Designing a minibinder against START domain-containing protein 10

How does a small helical protein grip a surface that is both greasy and charged? This site on START domain-containing protein 10, from Pancrustacea, mixes aromatic rings with lysines along a helical stretch, beside loops rich in proline. A binder must cover nonpolar surface while accommodating groups that are costly to strip of water.

Target sequence: MEENMMQVAADEDFEKLWQMVADNSWKLEYQHDEINVWSKHSNSTDLKMIKVKTTFTDVDMWLLFDLLMDGEYRSLWDTAMVESYTLGFLNPNNDVGYYAMSCPPPIQNRDFVLQRSWLATPKKISILNHSITHKDLPPKKYFVRGISYITGYVIEPLPGKSKGLTLAYVSATDPRGAIPTWAVNKGTQYFAPKMMKTLHKACLGYLDWKQLHSPGFKPWLYPEQMDYPKLLVDQNTAVNGANKITLNDKGNNRESKEMGVNLN

The starting design, an 80-residue minibinder: MTKEERELRMLPKLLKKWSENDSDEDALSDEELEIFEKLMGWLFMDIIDEYDYENVKGMSDAEQDDKVTSDYAEFVLERQ

Predicted structure:
Amino acid sequence: MEENMMQVAADEDFEKLWQMVADNSWKLEYQHDEINVWSKHSNSTDLKMIKVKTTFTDVDMWLLFDLLMDGEYRSLWDTAMVESYTLGFLNPNNDVGYYAMSCPPPIQNRDFVLQRSWLATPKKISILNHSITHKDLPPKKYFVRGISYITGYVIEPLPGKSKGLTLAYVSATDPRGAIPTWAVNKGTQYFAPKMMKTLHKACLGYLDWKQLHSPGFKPWLYPEQMDYPKLLVDQNTAVNGANKITLNDKGNNRESKEMGVNLN
Amino acid sequence: MTKEERELRMLPKLLKKWSENDSDEDALSDEELEIFEKLMGWLFMDIIDEYDYENVKGMSDAEQDDKVTSDYAEFVLERQ
């Protein structure tokens, strides 16, 4: 998937995600209870990658998928969020949205233009996110336009169980230089585990909330419910180099920068 | 001392307490955890990419924790 490009995700993009999740060669950085965190730095691509795996024994796989896709619920667990909406869709499995988050003074707020891509089957649910540029969403005054290079989720049911899931999360960033050990340690030891705990807590409240908020409205499962504009791949025609923005995504309570965990 | 200044000056102690208890948030009280989560989030948003890590060269992990969080407190307070 090319950087900053609005393009329907290919099977190869998901295969790369699955290969990263399955790769056992990454460095273990944190292990406590059910949460494990690994990192990898590729000298050839200069990418810093974080991988998190955990198990929720009391959450249905489809519930977590719904939670991650439901932008309306996000405001209840993502306390940094200022604004989020869907701009449109490319097809039933790819959409584009806007996301804005508050930052404490004196730091300017951040926003993102993101494409989401997903494949959902009974055996495995996969979600990819990456930043794009779009002519109708130019950089805004008072916001720093962030770039999420890639984040991915892979959710699988626990084998032989009626309930429960495993969750893998992968984030890849371009550090634009050396990443200090201290920052890597805090990203992998504090922010990555916190993201998992926040998602689990949010899962426990979702069904009660959804029952009161259009319980049958799930356009990520029922594409006929999508009433957003269809976007054409070549609508990203206002290309200039000045639109590049440092990756700065968010967690559940406070966002980590490109060196930490990314929940978008 | 303002509430914000008191909280910022607590951050090195809270990070030490968290680290010494196997990085387990359950080691912090509910009030401590609220402060810790807020300020760790601010720290990463504000300075993690812009901090001059030469300031902590050669320090142990615990010394780096103290130095980075203390320098962050001064960074914020200078902008007040």

All structures and binding effects here are computed estimates, and none has been tested by experiment. Each variant makes substitutions in the baseline, the best binder design so far, and is compared with it.

Problem. Phe44, in the binder's second helix, rests against target Lys186, Gly187 and Phe191. Say we change phenylalanine 44 to isoleucine. Is the prediction a gain, a loss or no real change in binding?

Solution. A loss. The variant has no reliable modeled placement, so its contacts are unknown. A smaller, branched side chain probably cannot cover the surface that the flat ring does.

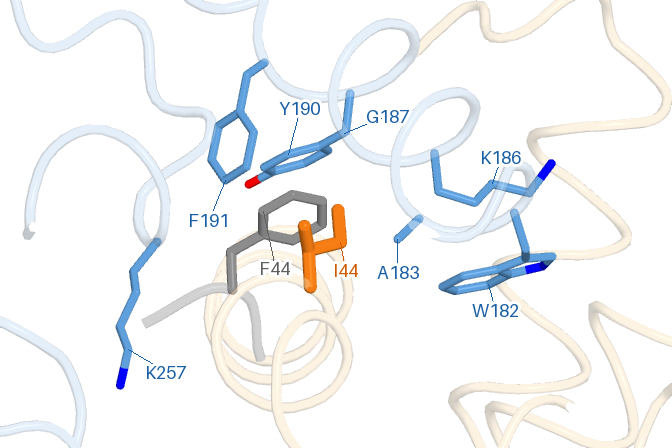
Phenylalanine 44 to isoleucine, with the old side chain gray, the new one orange, and target residues including Lys186, Gly187 and Phe191 blue. Each close-up shows one of several predicted models, with close polar atoms joined by dashes; the text goes by what most predictions agree on, which may be fewer bonds.

Problem. Binder Phe36, also in the second helix, lies against target Tyr190. Does predicted binding get worse or better on changing phenylalanine 36 to aspartate?

Solution. Far worse, most likely, and no dependable pose emerges. Aspartate presumably gives up the contact between rings and puts a charge where nonpolar surface fits.

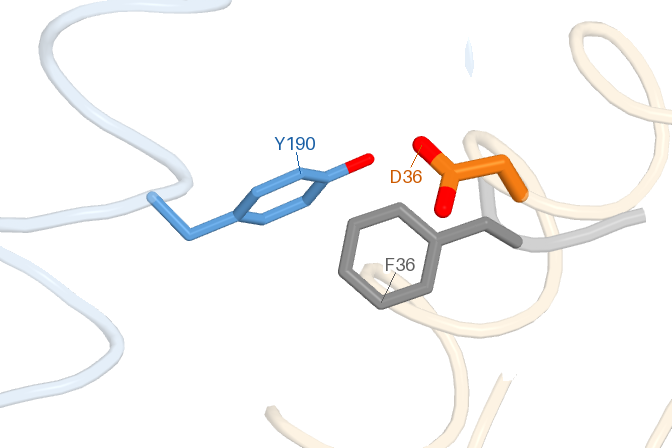
Phenylalanine 36 to aspartate beside target Tyr190, with the variant overlaid on the earlier pose.

Problem. Binder Trp42, in the second helix, touches target Pro104, and Tyr53, in a binder loop, touches target Pro180. True or false: changing tryptophan 42 to glycine and tyrosine 53 to phenylalanine weakens predicted binding.

Solution. False; it is roughly equal, and the baseline stays. Gly42 makes no lasting contact, while Phe53 meets target Pro180 and Trp182. The binder shifts, reaching target Tyr30 and His32 but giving up contacts with Met101, Phe191 and Lys257. These changes may cancel.

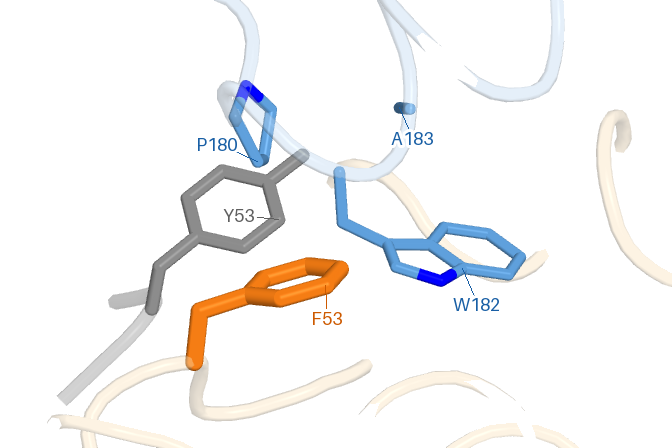
Tyrosine 53 to phenylalanine near target Pro180, Trp182 and Ala183.

Problem. Asp61, in the binder's third helix, only grazes target Asn185. Suppose we change aspartate 61 to histidine. Gain, loss or no real change in modeled binding?

Solution. A loss, with no trustworthy pose. The faint original contact does not explain it.

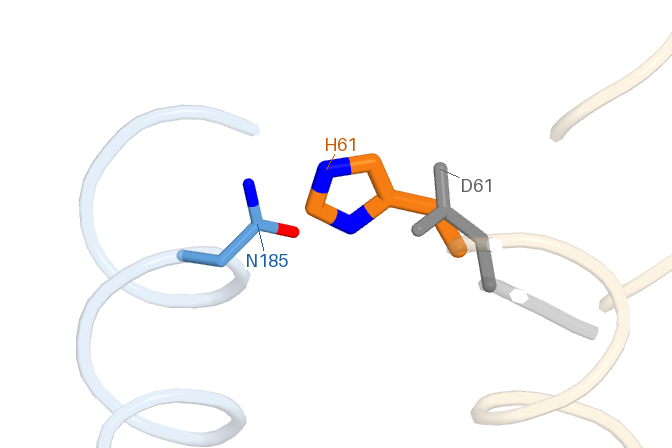
Aspartate 61 to histidine beside target Asn185.

Problem. In the binder's second helix, Glu37 forms a salt bridge with target Lys194, and Ile48 contacts target Trp182, Ala183 and Lys257. Is binding expected to get worse or better with glutamate 37 to arginine plus isoleucine 48 to methionine?

Solution. Much worse, most likely, and the binder cannot be placed with confidence. Arginine could repel the target lysine, but its effect cannot be separated from that of methionine.

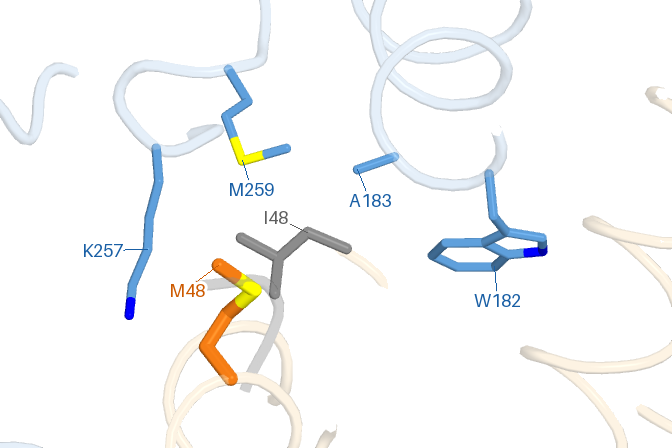
Isoleucine 48 to methionine, overlaid on the earlier pose, near target Trp182, Ala183, Lys257 and Met259.

Problem. Leu15, in the binder's first helix, leans on target Lys186. True or false: the leucine 15 to phenylalanine variant is predicted to bind less tightly than the baseline.

Solution. False; it is predicted to bind more tightly and becomes the baseline. Phe15 touches target Trp182 as well as Lys186, suggesting that the broader ring spans them better. The pose shifts, and binder Ser19 and Ser23 gain hydrogen bonds to target Lys186 and Gln189, respectively, although the second helix loses some contacts.

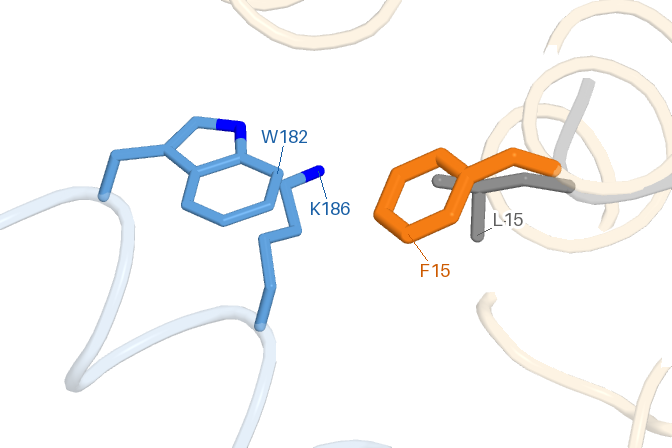
Leucine 15 to phenylalanine beside target Trp182 and Lys186.

Problem. Binder Glu37 still lies against target Lys194 and pairs with its charge. Say we change glutamate 37 to aspartate. Gain, loss or no real change in predicted binding?

Solution. A gain, and Asp37 is carried forward. It keeps the salt bridge and adds a hydrogen bond to target Tyr190, while binder Glu25 gains a salt bridge to target Lys197. The shorter side chain may hold its carboxylate where it can serve both partners.

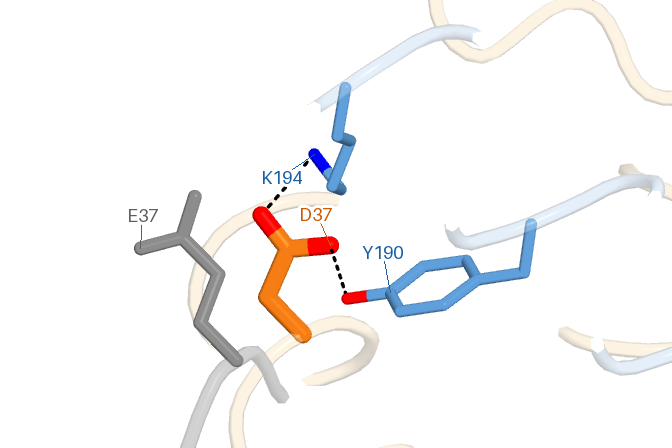
Glutamate 37 to aspartate with target Tyr190 and Lys194.

Problem. Ser19, in the binder's first helix, hydrogen bonds to target Lys186. Does modeled binding get worse or better with serine 19 to tyrosine?

Solution. Far worse, most likely. Tyrosine rests against the lysine but loses the hydrogen bond. This spot appears to suit a small polar group better than a bulky ring.

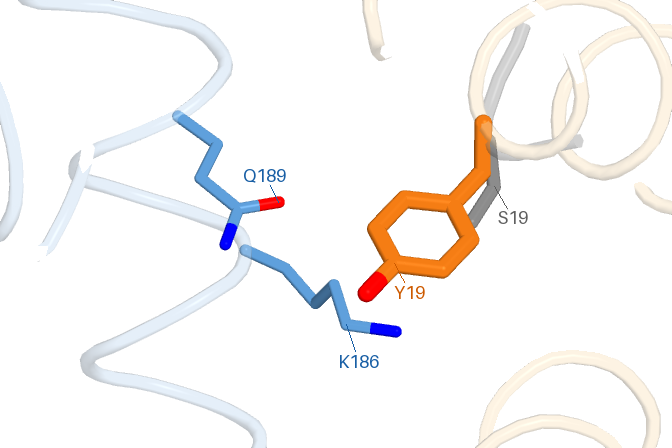
Serine 19 to tyrosine near target Lys186 and Gln189, with the old binder overlaid on the new pose.

Problem. In the current baseline, neither Gly41 nor Ile48 of the second helix touches the target consistently. True or false: glycine 41 to proline with isoleucine 48 to leucine weakens predicted binding.

Solution. False; it stays about level, and neither substitution is kept. Pro41 only brushes target Tyr190 and Phe191, and Leu48 skims target Ala183, probably too lightly to matter.

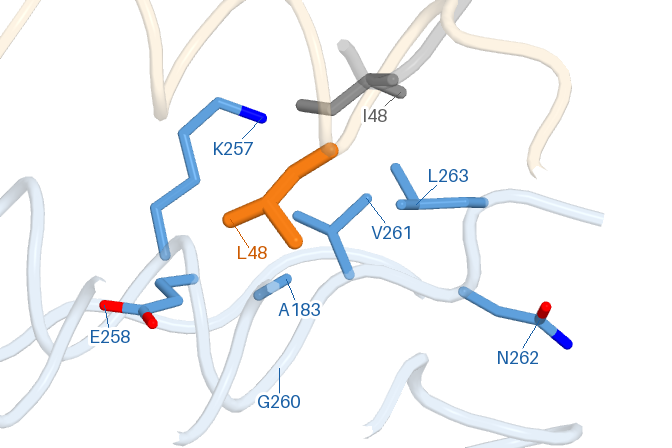
Isoleucine 48 to leucine with target residues including Ala183, Lys257 and Glu258.

Problem. Ser23, in a binder loop, touches target Tyr30 and hydrogen bonds to target Gln189. Binder Phe44 now contacts target Trp182, Ala183, Lys186, Gly187 and Phe191. Suppose we change serine 23 to valine and phenylalanine 44 to tryptophan. Gain, loss or no real change?

Solution. A large predicted loss, with no reliable pose. Valine lacks serine's hydroxyl, and tryptophan may be too big for this patch. Either or both could be responsible.

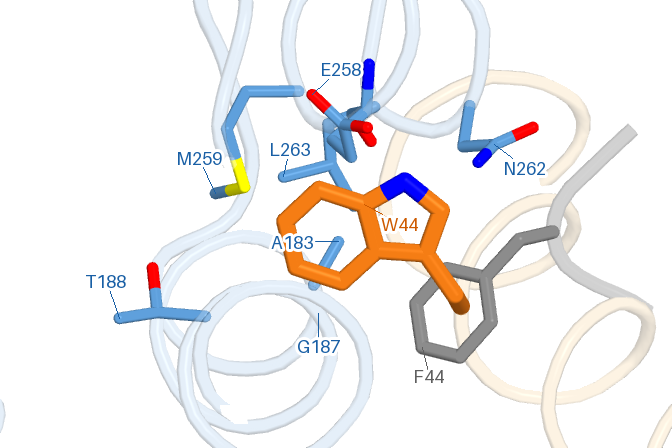
Phenylalanine 44 to tryptophan, overlaid on the earlier pose, near target residues including Ala183, Gly187 and Met259.

Problem. Met45, in the binder's second helix, sits against target Pro104. Is binding expected to get worse or better with methionine 45 to valine?

Solution. Most likely neither, so methionine stays. Valine contacts target Pro104 and Ile107, suggesting that this nonpolar loop accepts either shape.

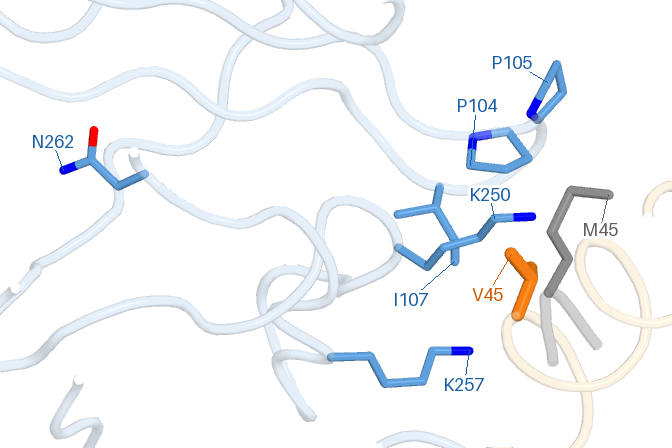
Methionine 45 to valine with target residues including Pro104, Pro105 and Ile107.

Problem. Binder Gly41 has no stable partner, while Asp65, in the third helix, hydrogen bonds to target Trp182 and forms a salt bridge with target Lys186. True or false: glycine 41 to leucine with aspartate 65 to alanine loosens predicted binding.

Solution. False; predicted binding tightens, and both substitutions join the baseline. Leu41 reaches target Pro104, and Ala65 lies against target Trp182. The pose shifts: binder Trp18 and Ser23 gain contacts with target Lys186, while binder Phe15 and Phe44 let go of Trp182. New nonpolar contact may outweigh the lost polar bonds, and both new residues favor helices, but neither can take sole credit.

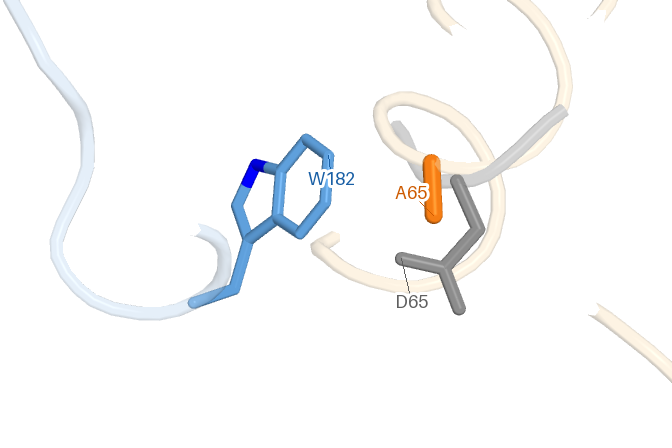
Aspartate 65 to alanine beside target Trp182, with the old binder overlaid on the new pose.

Problem. Binder Asp46, in the second helix, contacts target Ile107, and Arg79, in the third, just reaches target Pro106. Say we change aspartate 46 to alanine and arginine 79 to lysine. Gain, loss or no real change?

Solution. No real change is predicted, and the baseline stands. Ala46 grazes Ile107, and Lys79 has no regular partner. Binder Phe15 regains target Trp182 as binder Leu41 leaves target Pro104. Both substituted positions seem peripheral.

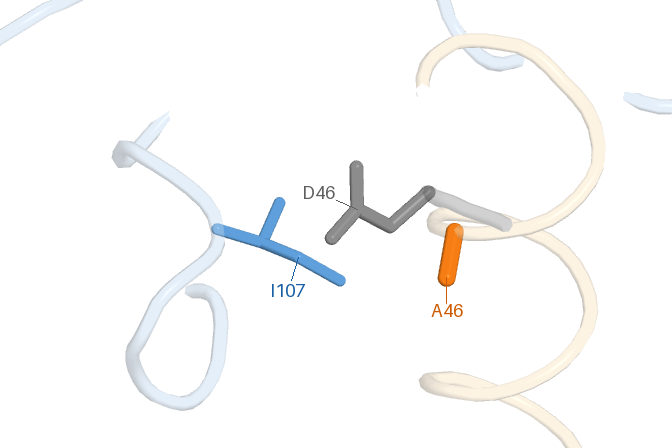
Aspartate 46 to alanine beside target Ile107.

Problem. Glu25, in a binder loop, forms salt bridges with target Lys194 and Lys197. Does predicted binding get worse or better with glutamate 25 to phenylalanine?

Solution. Most likely neither, and glutamate stays. The ring settles against target Tyr30, Tyr190, Pro193 and Lys194, and binder Phe15 recovers target Trp182. This packing may repay the lost charge pairing.

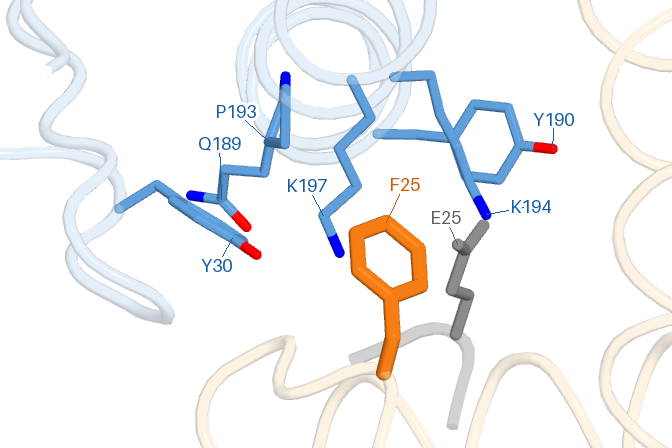
Glutamate 25 to phenylalanine with target residues including Tyr30, Tyr190, Pro193 and Lys194.

Problem. Binder Trp42 lies on target Pro104 and Ile107, and binder Asp46 also meets Ile107. True or false: tryptophan 42 to glycine with aspartate 46 to tyrosine weakens modeled binding.

Solution. False; modeled binding strengthens, and both are kept. Gly42 and Tyr46 touch those partners only faintly, which does not explain the gain. It may arise elsewhere: binder Phe15 contacts target Trp182, binder Ile48 reaches target Met259, and binder Asp49 forms a salt bridge with target Arg110.

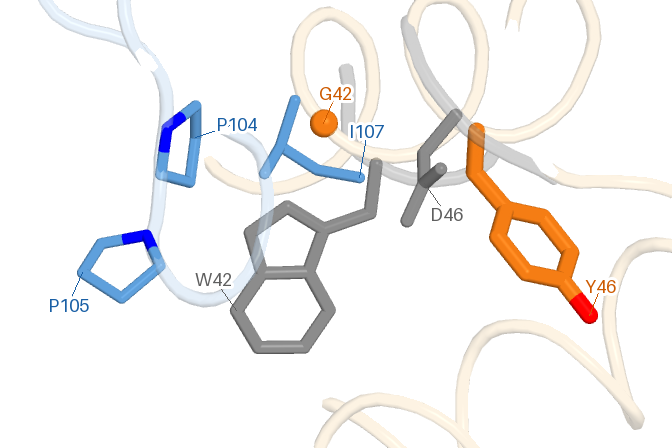
Tryptophan 42 to glycine and aspartate 46 to tyrosine near target Pro104, Pro105 and Ile107.

The best design overall carries Phe15, Asp37, Leu41, Gly42, Tyr46 and Ala65. It is predicted to bind far better than the start, and its interface is modeled with confidence.

Its sequence: MTKEERELRMLPKLFKKWSENDSDEDALSDEELEIFDKLMLGLFMYIIDEYDYENVKGMSDAEQADKVTSDYAEFVLERQ

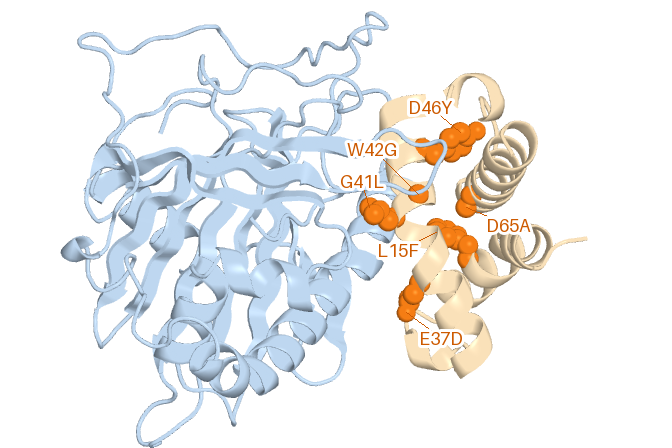
The whole final complex, with the target pale blue, the binder pale orange and side chains that differ from the start as orange spheres.

The predictions favor aromatic cover for the target's helical stretch. Binder Phe15 spans target Trp182 and Lys186, binder Trp18 and Phe36 meet target Tyr190, and binder Phe44 lies over target Gly187 and Phe191. The binder's third helix also covers Trp182, through Asp61, Gln64, Ala65 and Val68. Nonpolar binder residues at 41, 45, 75 and 76 meet the target loop from Pro104 to Ile107. Leu41 with Ala65, like Gly42 with Tyr46, is supported only as a pair.

Around this core, the predictions favor short polar side chains on the binder: aspartate at 37 for target Tyr190 and Lys194, and serines at 19 and 23 near target Lys186 and Gln189. Binder position 25 accepts glutamate or phenylalanine, and 45 accepts methionine or valine. The predictions disfavor tyrosine at 19, aspartate at 36, isoleucine at 44 and histidine at 61, along with the binder combinations Arg37 with Met48 and Val23 with Trp44.